# Editing a minibinder against a chagasin domain protein

The target is Proteinase inhibitor I42 chagasin domain-containing protein, from Cytophagales.

Target sequence: MKTRLAIALIIITTWSCQQKPKLMGTTIKVGESITHELEGNPTTGYTWQYKAESPEIVKITEEIVSENKDGMVGTPSKFKYKIKGIKSGSTQILFTYQRSWEKDVAPAQTDTLTVNVE

Starting binder: SLLYKIQLKEKEELIEIMEMIIEMYKEMIKEFRREGDEEAAEIAKQLRRIAKLKLKKAKNAKPKFVEQLKKMLKDLLNVLRDFLIAYEKEKQ

Predicted complex (target, then binder):
Amino acid sequence: MKTRLAIALIIITTWSCQQKPKLMGTTIKVGESITHELEGNPTTGYTWQYKAESPEIVKITEEIVSENKDGMVGTPSKFKYKIKGIKSGSTQILFTYQRSWEKDVAPAQTDTLTVNVE
Amino acid sequence: SLLYKIQLKEKEELIEIMEMIIEMYKEMIKEFRREGDEEAAEIAKQLRRIAKLKLKKAKNAKPKFVEQLKKMLKDLLNVLRDFLIAYEKEKQ
């Protein structure tokens, strides 16, 4: 009876040691991508800066799209981020809305995305 | 109509100025990289990309929206000015 309990405890502890805590966020497989969209007006010099906590885990590409039709101007733009899982692990991605040359000014907006790659 | 022709000519002049801004950023990127200031070069590269996006928008705009185009150009010029002022202060 003690030997079976000891084996069960070893199995449970090894199982627990191998599992990473599952973070709040989006889970994708290696090679999969998700899209994250933010709104802004880059004509005024404000853009979203982005930085992954662990940049080896994801590849991030940015596309800025204007949502206007009919020859109008002055509409907001969408900042579309394609986030590809490269390596298993978890990372946060911090997005900050600011004029990138203004280092001493707090961002006007922030956003955080957690990505779990399996 | 005469109004349409005036608005079209104004639009074309605004587009020419926007093209000049894009070329100024191109030259700035070269200079920043020659000086080894890669951070400033990347900022100028992003600003040039945005100016090119807005140029495409301006080329597709109907001439009747020329006043909105003037505001867009003013904003782009203000960004260029503000960036250059900040860069010069950082060098002092």

All structures here are computer models of the binder with its target, and every binding outcome is predicted from them rather than measured.

## 1. L to N at position 76

The binder's L76, in helix 3, rests against the target's T43. What happens when polar asparagine replaces it?

Predicted affinity is essentially unchanged, and the starting binder remains the working design. N76 hydrogen-bonds to the backbone of target T43 and touches T44. The binder also shifts: its Y25 and M28 reach target W101, while its I43 leaves that ring and its E39 loses a salt bridge to target K103. The gains and losses may cancel.

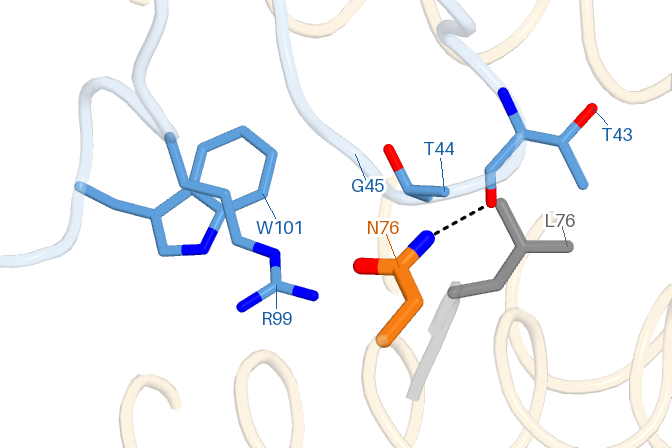
L to N at position 76 near target T43, T44 and G45, with the old binder laid onto the new pose, the old side chain gray, the new one orange and target residues blue. Here and below, any dashes link polar atoms that lie close in one sampled model; the text counts only contacts that most of the models share.

## 2. I to Y at position 43

In helix 2, the binder's I43 lies against W101, a loop tryptophan of the target. How does an aromatic neighbor suit that ring?

The mutant scores below the working design, and the model cannot place it reliably. Tyrosine may be too bulky here, but there are no dependable contacts to confirm this.

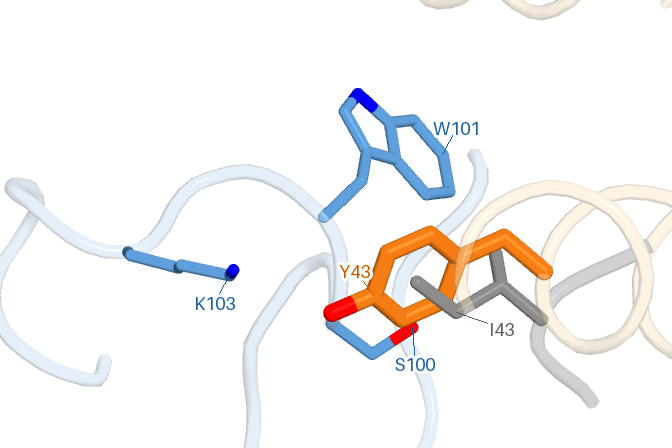
I to Y at position 43, with target S100, W101 and K103.

## 3. Q to R at position 46

The binder's Q46, in helix 2, touches and hydrogen-bonds to T47 on a target strand. What does a longer, positive side chain do?

Predicted affinity rises, and this mutant becomes the working design. R46 keeps the contacts with target T47, adds hydrogen bonds to Q49 and the backbone of W48, and forms a salt bridge with E62. Arginine probably suits the site because it can reach across the strands to an acidic partner while donating hydrogen bonds. Elsewhere, binder E90 pairs with target K103.

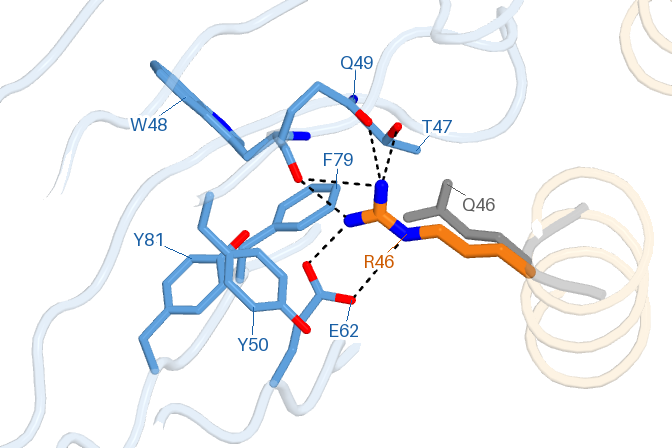
Q to R at position 46, with target T47, W48, Q49 and E62.

## 4. A to G at position 86

The binder's A86, in helix 3, only grazes target W101. Does its methyl group matter?

Computed binding goes down. G86 makes no consistent contact with the target, and the binder moves, taking its I43 off target W101 and its R46 away from Q49. Glycine tends to destabilize helices, which may matter more than the small contact it gives up.

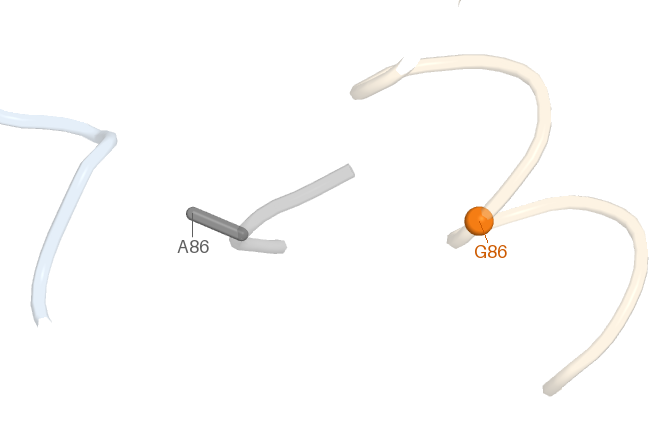
A to G at position 86, with the old binder laid onto the new pose and no target residue near enough to draw.

## 5. E to D at position 39

In the working design, E39 of helix 2 just brushes target K103. What follows from shortening it while keeping the charge?

The mutant scores about level, so the edit is not kept. D39 has no lasting contact with the target, which suggests that the glancing approach to K103 contributes little.

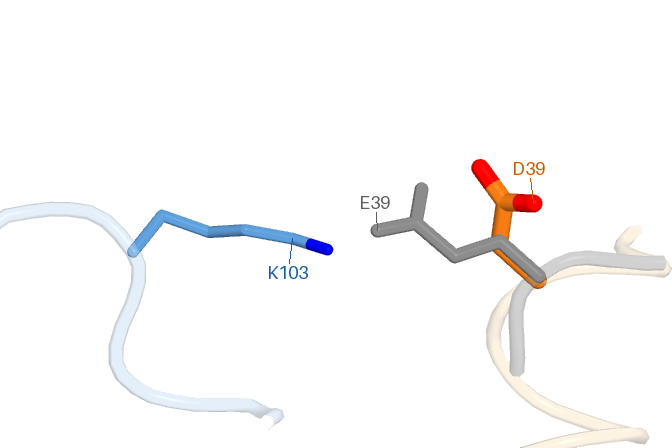
E to D at position 39, with target K103.

## 6. R to E at position 46

The binder's R46 bonds to target T47, W48, Q49 and E62. How does the site respond to the opposite charge?

The result is a large predicted loss. E46 hydrogen-bonds to target T47 and S100, but the links to W48, Q49 and E62 disappear. A negative side chain near E62 probably brings repulsion where arginine brings attraction.

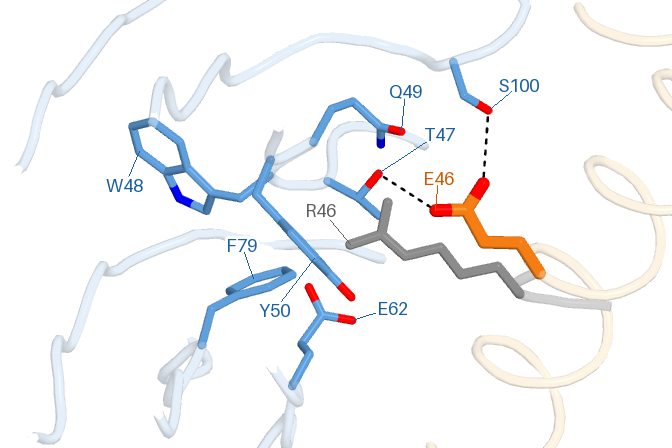
R to E at position 46, with target T47, Q49, E62 and S100.

## 7. D to Y at position 75

The binder's D75, in helix 3, sits against T43 in a short target helix. What does a large ring do there?

Predicted affinity falls. Y75 touches both T43 and T44 of the target, but farther away a backbone hydrogen bond between binder K62 and target G71 is lost. The ring may nudge the binder enough to cost more than its added contact is worth.

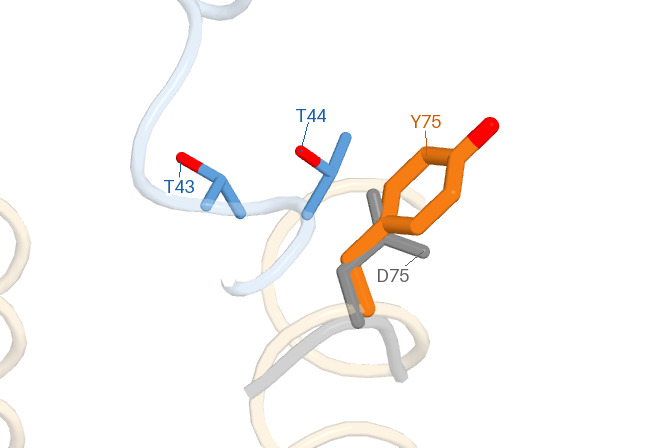
D to Y at position 75, with target T43 and T44.

## 8. R to T at position 46

The binder's R46 stretches from target T47 to E62. Can a short, neutral hydrogen-bonding residue serve in its place?

This mutant is inferior by the score. T46 makes no steady contact with the target and is presumably too short to reach the strands. Its penalty is smaller than glutamate's, which fits the idea that both length and charge matter here.

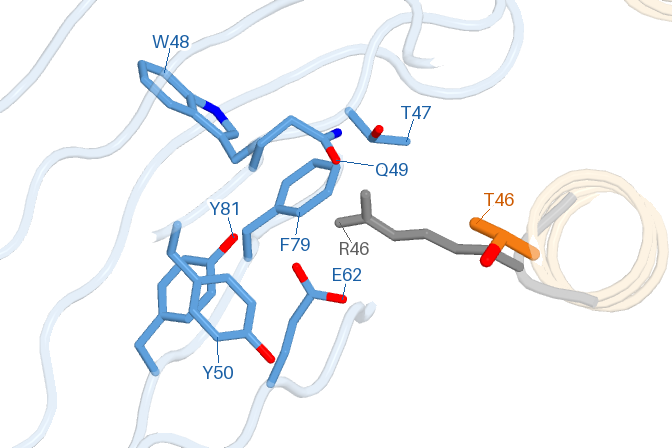
R to T at position 46, with target T47, W48, Q49 and E62.

## 9. L to P at position 53

The binder's L53, in helix 2, makes a hydrophobic contact with I64 on a target strand. Proline is also nonpolar, so how does it compare?

Computed binding goes down sharply, and no trustworthy arrangement of the complex emerges. Proline lacks the backbone NH that a helix needs, so it probably distorts helix 2 as well as removing leucine's contact.

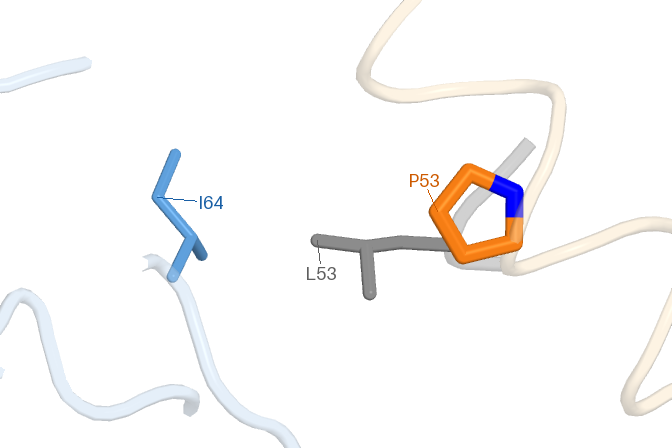
L to P at position 53, with target I64.

## 10. L to I at position 69

In helix 3, the binder's L69 leans on V73 in a long target loop. Does it matter where the side chain branches?

The mutant scores below the working design. I69 loses target V73 and only skims target M72. Isoleucine branches closer to the backbone, so it likely cannot put its bulk where leucine does.

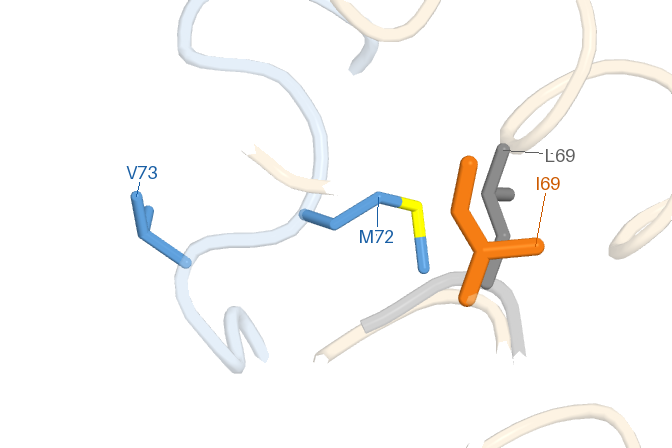
L to I at position 69, with target M72 and V73.

## 11. M to A at position 72

The binder's own M72, a helical turn farther on, also presses against target V73. What happens when it is trimmed to a methyl group?

Predicted affinity falls steeply. A72 makes only faint contact with target T43 and V73. Binder K54 loses hydrogen bonds to target S66 and S77, and binder K62 loses its backbone bond to G71. Methionine probably fills the space beside V73 and helps seat the whole loop.

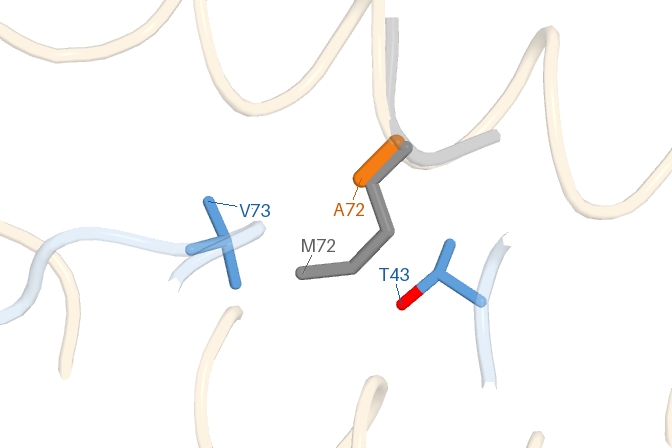
M to A at position 72, with target T43 and V73.

## 12. D to E at position 82

The binder's D82, in helix 3, lies against target R99 and forms a salt bridge with it. Is a longer acid equivalent?

The edit brings a predicted loss. E82 merely grazes target R99 and W101, and the salt bridge is gone. The extra carbon seems to put the charge out of position.

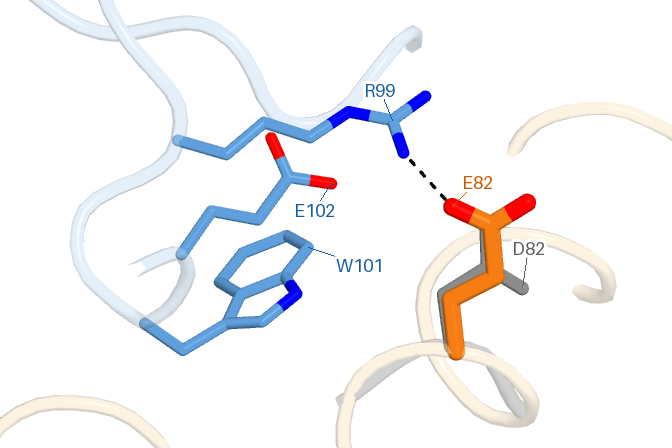
D to E at position 82, with target R99, W101 and E102.

## 13. I to R at position 50

The binder's I50, in helix 2, sits against the ring of target P42. How does arginine fare one turn from R46?

It scores far below the working design, and the model finds no convincing placement for the binder. A plausible reason is that a long, charged side chain fits poorly into a close, nonpolar contact.

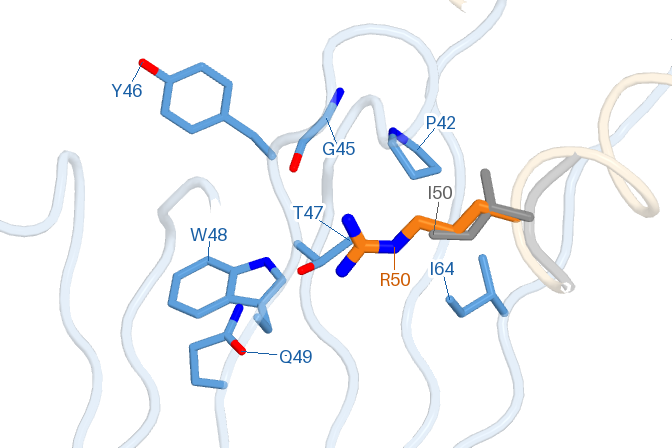
I to R at position 50, laid onto the earlier design's pose, with target P42, G45, T47 and I64.

## 14. V to E at position 79

In helix 3, the binder's V79 is nestled against target T44, G45 and W101. What does an acidic side chain do among them?

Computed binding drops heavily, and how the mutant would sit on the target is uncertain. Glutamate is longer than valine and costly to shield from water, so both its size and its charge may count against it.

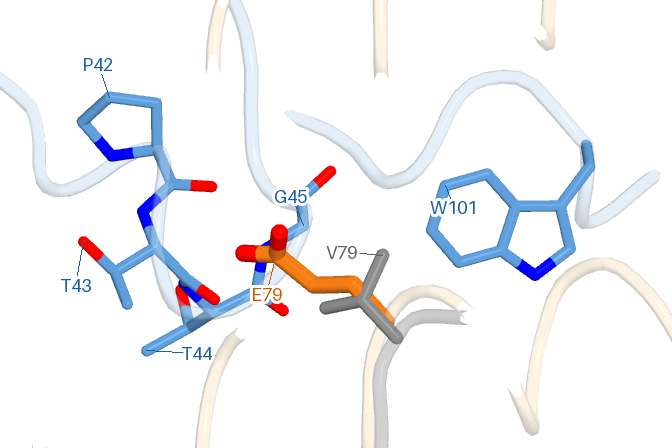
V to E at position 79, laid onto the earlier design's pose, with target T44, G45 and W101.

## 15. Q to F at position 68

The binder's Q68, in helix 3, touches target V73 and hydrogen-bonds to its backbone. How does a purely hydrophobic partner for that valine compare?

The mutant is inferior by the score. F68 still contacts V73 but cannot make the hydrogen bond, and the backbone link from binder K62 to target G71 also goes. This loop apparently needs polar partners for its backbone as well as nonpolar cover.

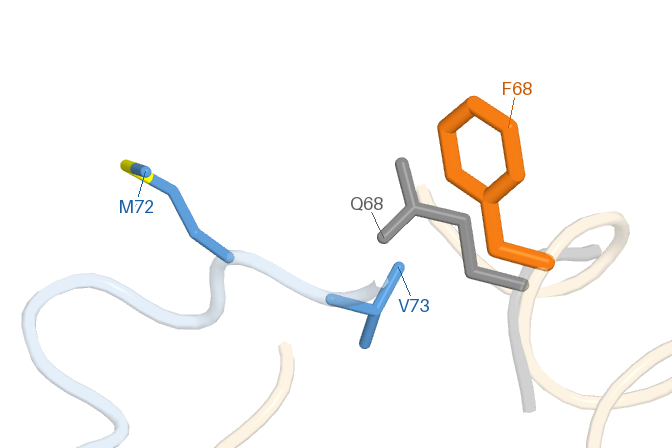
Q to F at position 68, with target M72 and V73.

## 16. V to A at position 79

The binder's V79 meets target T44, G45 and W101. What comes of a smaller nonpolar residue here?

The edit yields a predicted gain and joins R46 in the working design. A79 only lightly contacts target T43, T44, G45 and W101. Binder D75 now reaches target T44, although binder K57 loses hydrogen bonds to E67 and T75. Alanine may relieve crowding, and it also favors helices more than valine does.

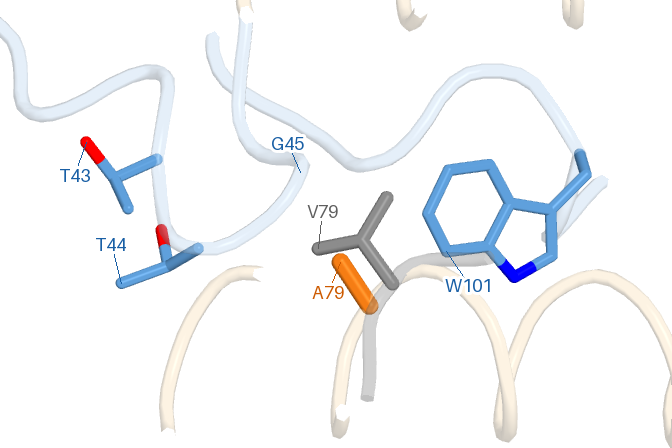
V to A at position 79, with target T43, T44, G45 and W101.

## 17. K to M at position 54

The binder's K54, in helix 2, touches target P42 and hydrogen-bonds to S77. What is the effect of an uncharged side chain of similar length?

Computed binding goes up, and the edit is carried into the working design. M54 settles against target T43, while binder K57 gains hydrogen bonds to target S66 and the backbones of V73 and T75. Methionine may avoid the cost of partly burying a charge, and the new K57 bonds may contribute too.

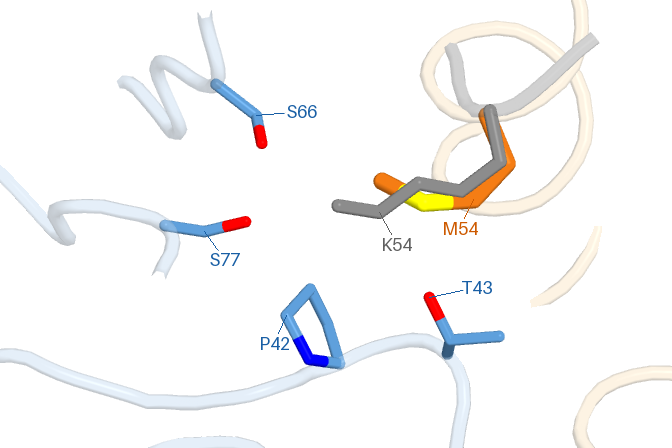
K to M at position 54, with target P42, T43, S66 and S77.

## 18. A to H at position 79

The binder's A79 lies in light contact with target T43, T44, G45 and W101. What happens with a ring that can also hydrogen-bond?

The mutant scores far below the working design. H79 presses on all these residues and hydrogen-bonds to the backbones of T43 and G45. However, binder R46 loses its bond to target Q49, and binder K57 its bond to V73. Despite the richer local contacts, histidine probably crowds the site, consistent with alanine scoring above valine and glutamate far below it.

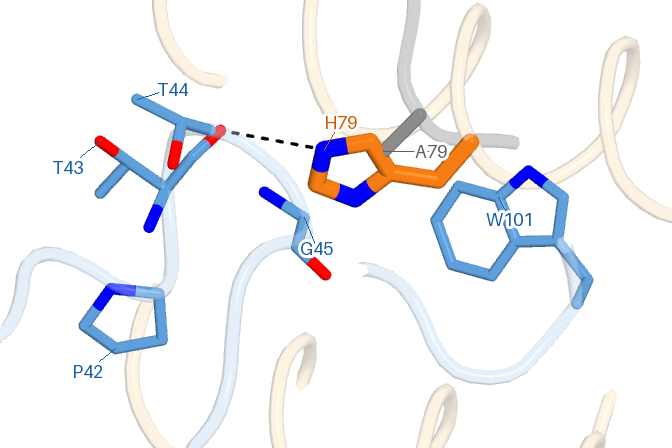
A to H at position 79, with target T43, T44, G45 and W101.

## The resulting design

The best design combines Q to R at position 46, V to A at position 79 and K to M at position 54. Its predicted affinity is far above that of the starting binder, and its interface is modeled with confidence.

Final binder: SLLYKIQLKEKEELIEIMEMIIEMYKEMIKEFRREGDEEAAEIAKRLRRIAKLMLKKAKNAKPKFVEQLKKMLKDLLNALRDFLIAYEKEKQ

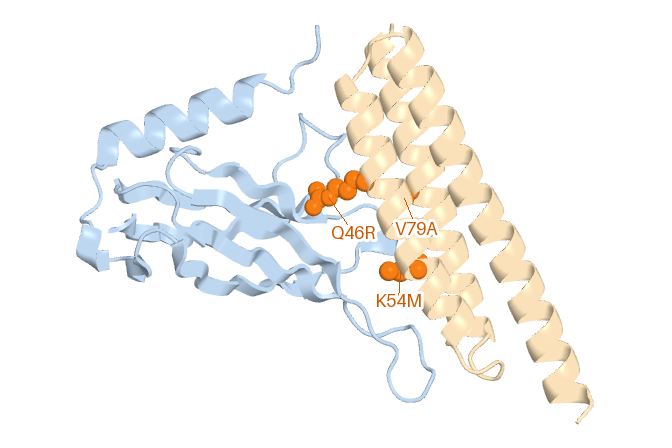
The whole final complex, with the target pale blue, the binder pale orange and side chains that differ from the start as orange spheres.

## What this target wants from a binder

On helix 2, the predictions favor a long, positive side chain at position 46, bonding to target T47, W48, Q49 and E62. They favor nonpolar residues along the same face: the binder's I43 against target W101, I50 against P42, L53 against I64 and M54 against T43.

On helix 3, they favor the binder's L69 and M72 around target V73, with Q68 bonding to that loop's backbone. Binder K57 and K62 also hold the loop, though neither was edited. Position 79 does best with a small residue, position 82 with aspartate facing target R99, and position 86 with alanine rather than glycine. Positions 39 and 76 each tolerate the one substitution tried.

The predictions disfavor an acidic or short residue at binder position 46, arginine at 50, proline at 53, alanine at 72, glutamate or histidine at 79, and aromatic rings at 43, 68 and 75. Extra contacts at one position do not ensure a predicted gain, so each edit needs to be judged by what happens across the whole interface.